Changing a minibinder against an MTH1187 family thiamine-binding protein

The surface in question on this MTH1187 family thiamine-binding protein runs across several beta strands, their adjoining loops and one side of a helix. It mixes aromatic and aliphatic side chains with polar and charged ones.

The target sequence was: MSVIMEFAIFPIDKGEHVSQYVKKVVEMIDTLPCKSQLTPMGTIVECDTMDECLAVISKANAILEQDAERVYCTATFDNKPGKKDQMEHKIKAVRGE

The starting binder, 63 residues long, was: MREFRSFEELLEYALRQEPEFERRRPELERVAEADDGPEEAVQRLQAMLYYMLYAREVARRAS

Predicted complex (target, then binder):
């Protein structure tokens, strides 16, 4: 089973200093075993289960809550049981491979 | 980074930085329409813009 999540999460109350907080989230995601890719529109994460995707969101929010008064988060999910490595396949399709 | 006084000014700046953000215009406009006041809407959209610019910079370095 494969769940692809695209989500964006960031603090609202940090003005132009948003990136230093988002960096903490990006670094946390890089320590996880799931495949991930940061894009201009958000982070794409591929997990085995929906629960794993939700845990990524929960961890990211917990990091930001330490310093932010208000955190904004959006997420979309595409669950395709039985398919793997969908991120690599999507990247190849964009390049016309 | 510039400070912005209105949603339209911020959106126009974002589209000049990255034309691909135009595909997200409806989503950006929905973020601005939340019923917590115009100042909060600008703040929220500005935060989203800073996030998107940071994410783009990281993505370019990774490619």
């Amino acid at each position: 089973m494969s769940v692809i999540m695209e989500f964006a999460i960031f603090p609202i109350d940090k003005g132009e200093h948003v990136s230093q907080y988002v960096k903490k989230v990006v670094e946390m995601i890089d320590t996880l075993p799931c495949k991930s890719q940061l894009t201009p529109m958000g982070t794409i994460v591929e997990c085995d289960t929906m629960d794993e995707c939700l845990a990524v969101i929960s961890k990211a929010n917990a990091i930001l809550e330490q310093d932010a008064e208000r955190v904004y988060c959006t997420a979309t999910f595409d669950n395709k049981p039985g398919k793997k490595d969908q991120m690599e396949h999507k990247i190849k399709a964009v390049r016309g491979e | 980074m510039r400070e912005f006084r209105s949603f339209e000014e911020l959106l126009e700046y974002a589209l000049r930085q990255e034309p691909e953000f135009e595909r997200r215009r409806p989503e950006l406009e929905r973020v601005a329409e939340a019923d917590d006041g115009p100042e909060e809407a600008v703040q929220r959209l500005q935060a989203m813009l800073y996030y998107m610019l940071y994410a783009r910079e990281v993505a370019r370095r990774a490619s």

Every structure and every effect on binding here was computed, not measured. Each candidate made three changes to the parent, meaning the best binder up to that point, so no outcome can be pinned on one change.

The first candidate combined Met48Leu, Tyr51Thr and Arg56Trp, which lowered predicted affinity. All lay in the binder's third helix. Neither parent nor candidate had a reliable placement on the target, so contacts could not explain the decline, and the changes were dropped.

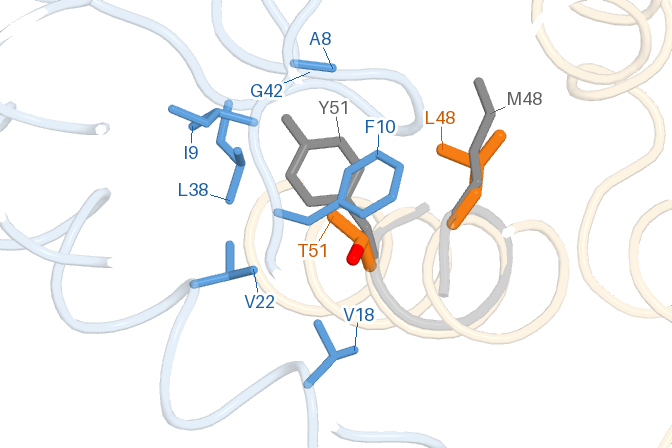
Tyr51Thr and Met48Leu near target Ala8, Phe10 and Val22, with old side chains gray, new ones orange and target residues blue. Each close-up shows one of several predicted models, with close polar atoms joined by dashes; a bond that most other predictions lack is treated as absent in the text.

With Met48Ser, Tyr51Gln and Val58Phe, modelled affinity for the target weakened. Two large side chains on the third helix became more polar and a valine became aromatic. The binding position remained uncertain, and the parent stayed.

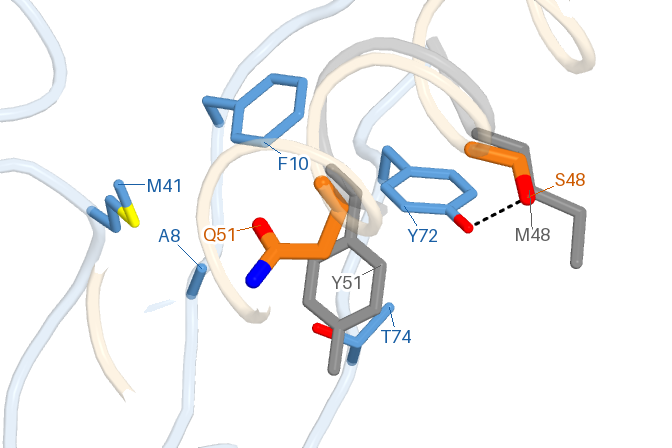
Tyr51Gln and Met48Ser near target Phe10, Met41 and Tyr72, with the old binder laid onto the new pose.

The Tyr51Phe, Met52Phe and Ala55Leu changes were roughly neutral for predicted binding. This extra hydrophobicity on the third helix did not settle the binder onto the target, and it was not kept.

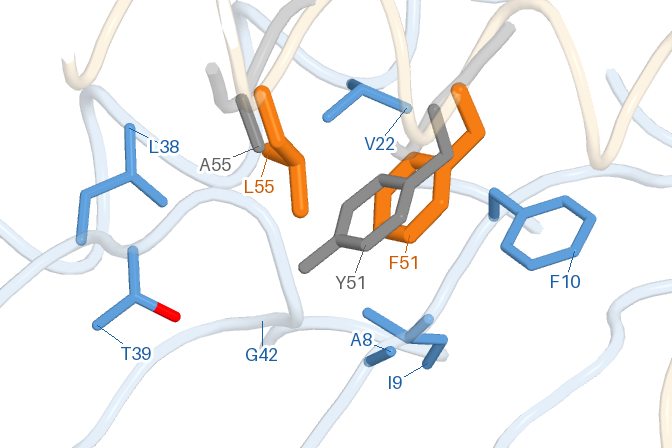
Tyr51Phe and Ala55Leu beside target Phe10, Val22 and Leu38.

For Arg44Ile, Met48Arg and Arg56Leu, the expectation was stronger binding. A well-defined complex appeared where there had been none. Binder Ile44 nestled against target Phe10, Ile12 and Tyr72, and Leu56 rested on target Pro40. Binder Arg48 lay against target Phe10 and hydrogen-bonded to Thr74. Replacing two charged side chains with aliphatic ones probably suited those nonpolar patches. This became the parent.

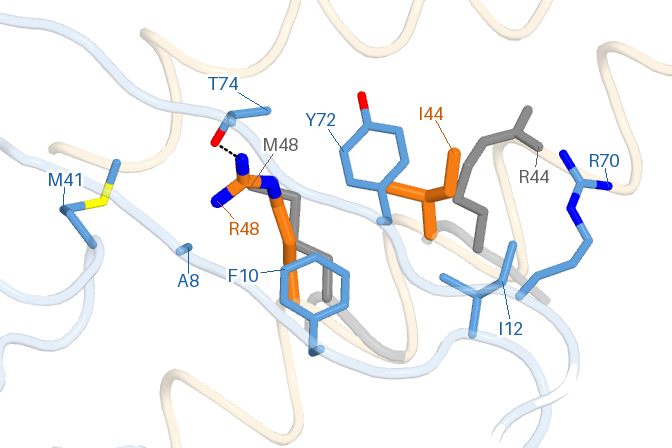
Arg44Ile and Met48Arg among target Phe10, Ile12, Tyr72 and Thr74.

Phe21Glu, Arg48Asn and Tyr50Phe sent computed affinity sharply down. In the parent, Phe21 had touched target Met41, Arg48 had reached target Phe10 and Thr74, and Tyr50 had covered target Gly15, Glu16 and Val18. The candidate had no dependable placement and was discarded. Putting a charge beside methionine, shortening the arginine or removing the hydroxyl could each have contributed.

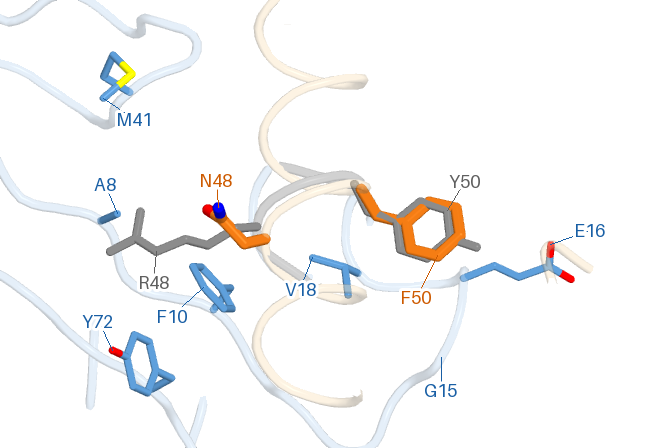
Tyr50Phe and Arg48Asn with target Phe10, Gly15, Glu16 and Val18.

When Gln43Glu, Tyr50Arg and Ala55Leu were made, recognition of the target was predicted to deteriorate. Binder Gln43 had only grazed target Ile12, while Ala55 had sat against target Leu38, Thr39 and Pro40. The complex became uncertain, perhaps because arginine could not replace the flat ring of binder Tyr50. The parent was retained.

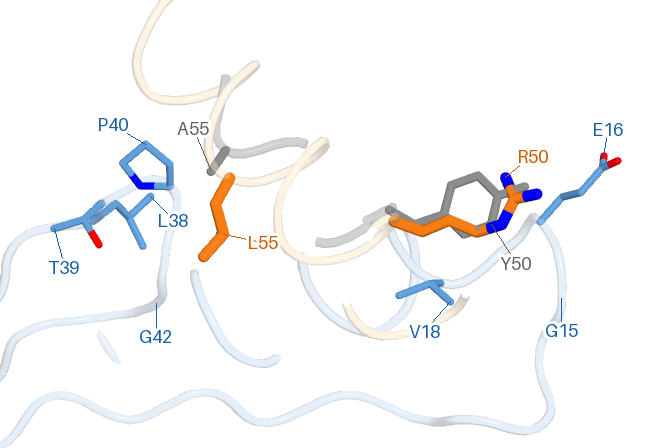
Ala55Leu and Tyr50Arg with target Glu16, Val18, Leu38 and Pro40.

Next came Leu15Arg, Gln43Arg and Ile44Phe, which reduced predicted affinity. Binder Leu15, in the first helix, had made no consistent target contact, and Gln43 very little. Phenylalanine may have fitted poorly where Ile44 had met target Phe10, Ile12 and Tyr72, but there was no trustworthy complex to confirm it. None was kept.

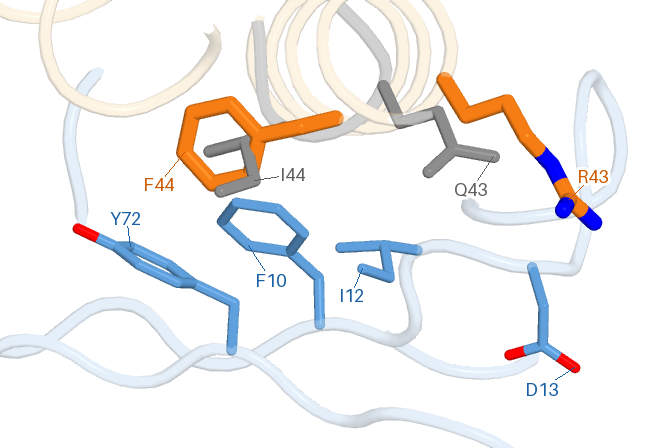
Ile44Phe and Gln43Arg near target Phe10, Ile12 and Tyr72.

With Ile44Asn, Tyr51Leu and Tyr54Ala, modelled affinity weakened greatly. Binder Tyr51 had contacted target Ala8, Val22, Leu38 and Gly42 and hydrogen-bonded to target Thr43, while binder Tyr54 had lain against target Ser19, Val22, Lys23 and Leu38. Losing both rings and the isoleucine plausibly removed too much packing surface. The binder no longer held a clear position, and the parent stood.

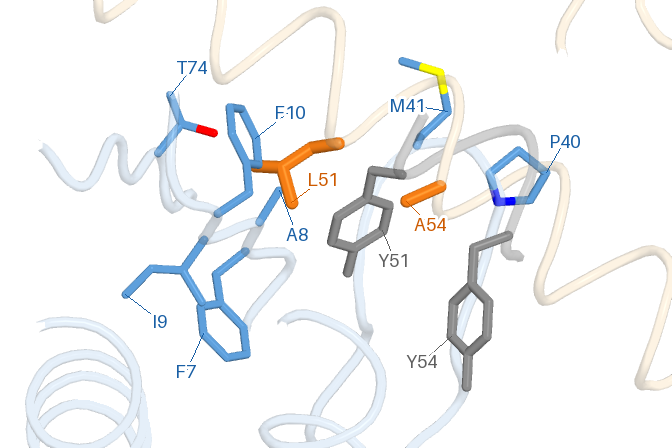
Tyr51Leu and Tyr54Ala with target Ala8, Phe10 and Pro40, the candidate laid onto the earlier design's pose.

The Arg23Asn, Ala47Met and Tyr54Asp changes badly hurt predicted binding. Binder Arg23 had formed a salt bridge with target Glu6, which neutral asparagine cannot do. Binder Ala47 had sat close against target Phe10 and Ile12, probably leaving little room for methionine, and aspartate offered none of the broad face of Tyr54. The candidate could not be placed reliably and was dropped.

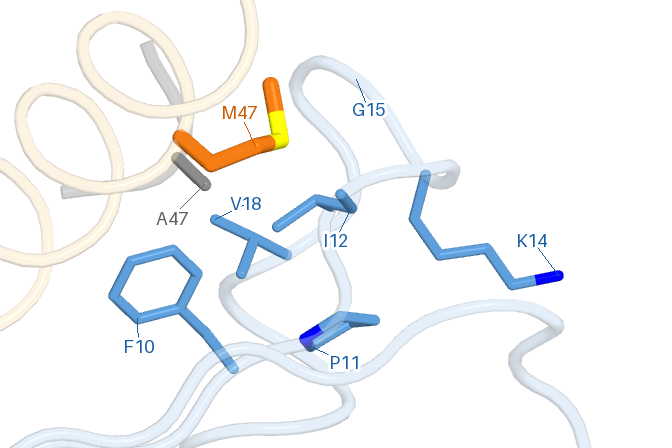
Ala47Met beside target Phe10, Pro11, Ile12 and Val18.

Glu40Asp, Ala55Leu and Ala59Ile were expected to strengthen binding. The shorter binder Asp40 preserved a salt bridge to target Arg70. Leu55 met target Pro40 and Gly42, while Ile59 reached target Leu38, Thr39 and Pro40, where Ala59 had made no lasting contact. Binder Gln43 gained a hydrogen bond to the target's Ile12 backbone. Fuller coverage around target Pro40 may have outweighed several losses, including the bond from binder Arg48 to target Thr74. All three changes went forward.

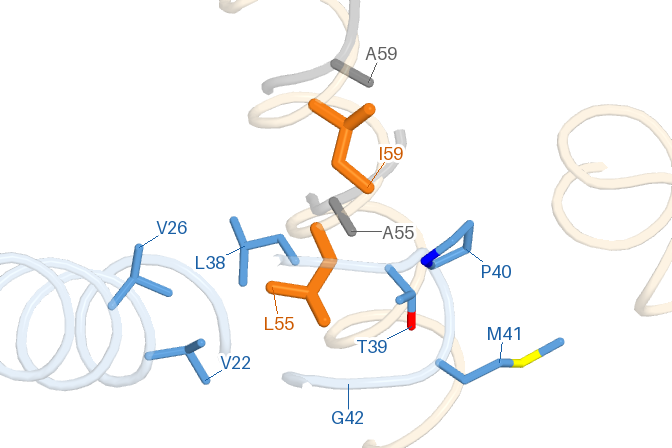
Ala55Leu and Ala59Ile along target Leu38, Thr39, Pro40 and Gly42.

Tyr51Leu, Met52Tyr and Leu55Met took computed affinity steeply down. Binder Tyr51 had bridged target Ala8, Phe10, Val22 and Gly42, with binder Met52 and Leu55 beside target Pro40. As before, replacing that tyrosine accompanied the loss of a defined complex, suggesting that leucine could not fill its site. The parent stayed.

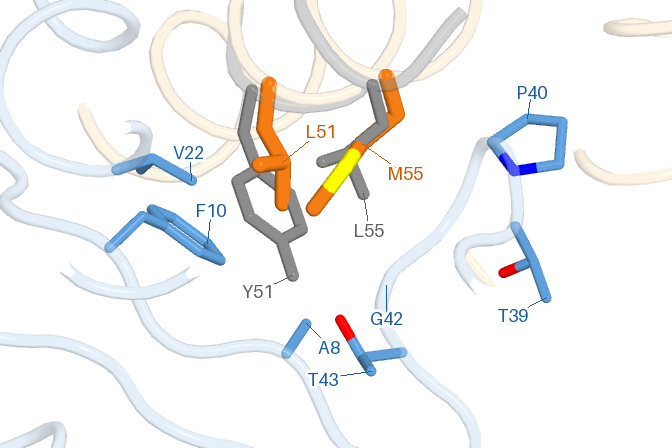
Tyr51Leu and Leu55Met among target Ala8, Phe10, Val22 and Pro40.

Once Phe21Trp, Ile44Val and Leu56Glu were made, predicted recognition declined. Binder Trp21 lost the phenylalanine's contact with target Met41. Val44 still touched target Ile12 and Tyr72, and Glu56 still touched target Pro40, although binder Glu18 no longer did. Reduced nonpolar packing and a charge against proline were plausible costs, and the changes were set aside.

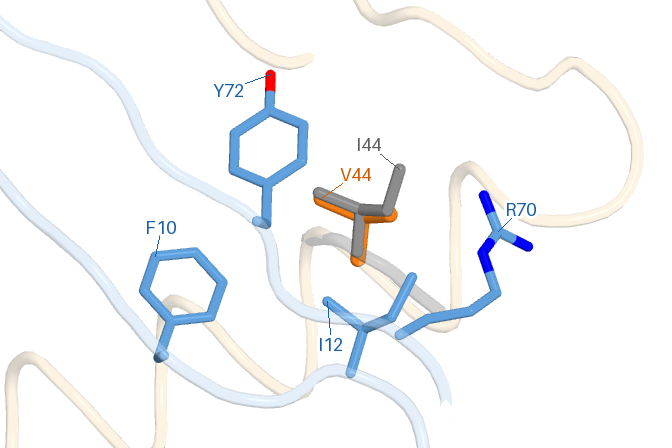
Ile44Val near target Phe10, Ile12, Arg70 and Tyr72.

Together, Glu18Asp, Arg48Met and Ile59Ala lowered modelled affinity. The shortened binder loop residue Asp18 only brushed target Pro40, and Ala59 gave up the isoleucine's hold on target Leu38, Thr39 and Pro40. Binder Met48 maintained contact with target Phe10, making the other two changes the likelier causes. The parent was unchanged.

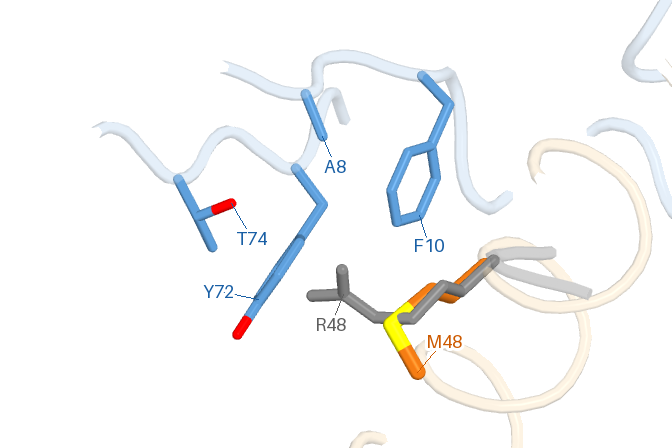
Arg48Met beside target Ala8, Phe10, Tyr72 and Thr74.

With Gln43Glu, Arg48Met and Leu55Ala, predicted affinity improved. Binder Met48 now lay against target Tyr72 as well as Phe10, a natural setting for a flexible, sulfur-containing side chain. In the binder's second helix, Arg23 regained its salt bridge to target Glu6, and Arg24 hydrogen-bonded to the target's Met41 backbone. These gains perhaps offset Glu43 losing the backbone bond to target Ile12 and Ala55 trading target Pro40 and Gly42 for Leu38. This became the parent.

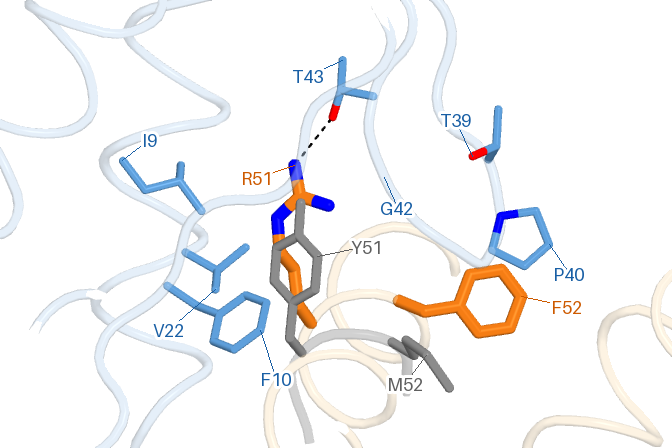
Tyr51Arg and Met52Phe near target Phe10, Val22, Pro40 and Gly42.



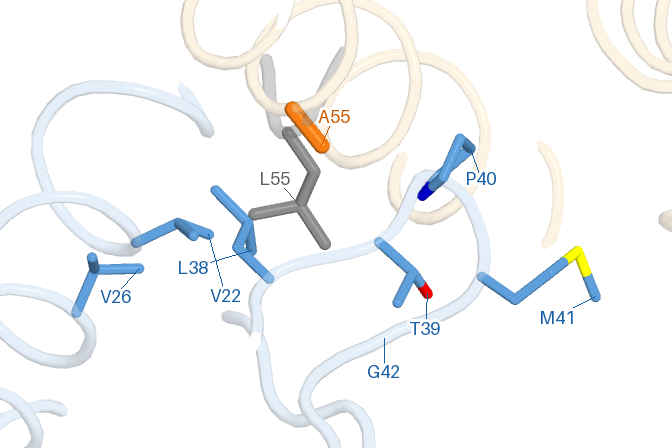
Leu55Ala beside target Leu38, Pro40 and Gly42.

Just before that candidate, Glu18Ala, Tyr51Arg and Met52Phe had been tried on the previous parent and had severely hurt predicted binding. Binder Glu18 had contacted target Pro40, and Met52 had skimmed target Pro40 and Met41. Arginine brought a charge to the largely nonpolar site of binder Tyr51, a likely reason that no clear complex formed. Those changes were not kept.

For Arg2Leu, Val31Ile and Ala55Leu, made on the parent carrying Glu43, Met48 and Ala55, the expectation was stronger binding. Binder Ile31 settled against target Tyr72, which valine had scarcely reached, and Leu55 spanned target Leu38, Pro40 and Gly42. Binder position 2 stayed clear of the interface. Improved packing seemed to compensate for binder Glu27 losing its hydrogen bond to target Thr74 and binder Glu20 approaching the like-charged target Glu6. These changes were kept.

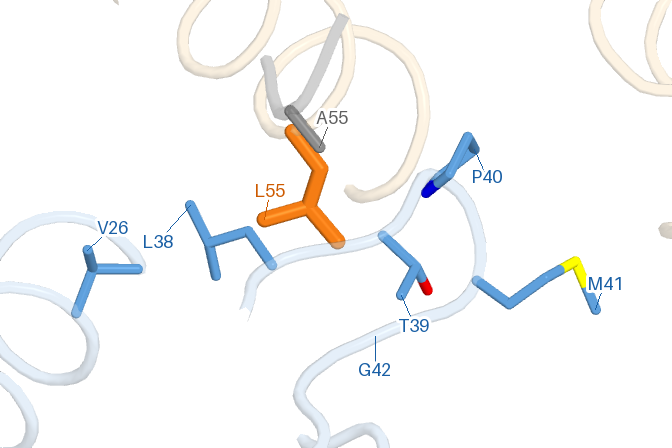
Ala55Leu with target Val26, Leu38, Pro40 and Gly42.

That candidate was the best overall, with a confidently modelled interface and far better predicted binding than the start. Its sequence was: MLEFRSFEELLEYALRQEPEFERRRPELERIAEADDGPEDAVEILQAMLYYMLYLLEVIRRAS

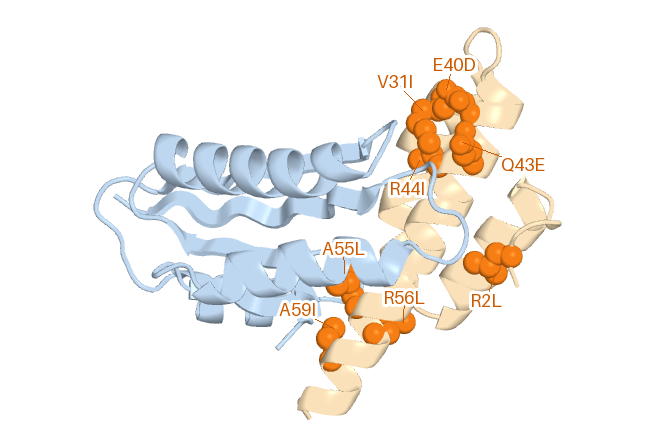
The whole final complex, with the target pale blue, the binder pale orange and side chains that differ from the start as orange spheres.

The predictions favored a mostly nonpolar face on the binder's third helix. Ile44, a small Ala47 and Met48 covered the target's Phe10, Ile12 and Tyr72 patch, joined by binder Ile31. Binder Tyr50, Tyr51 and Tyr54 supplied broad rings toward the target helix and its neighbors. Aliphatic binder Leu55, Leu56 and Ile59 covered the region around target Pro40, although alanine also served at position 55. From the binder's second helix, Phe21 and Arg24 engaged target Met41, and Arg23 paired with target Glu6. With the caution that changes always came in groups, the predictions argued against replacing the three tyrosines, enlarging Ala47, exchanging Ile44, trimming Ile59 or putting charge at binder positions 21 and 56.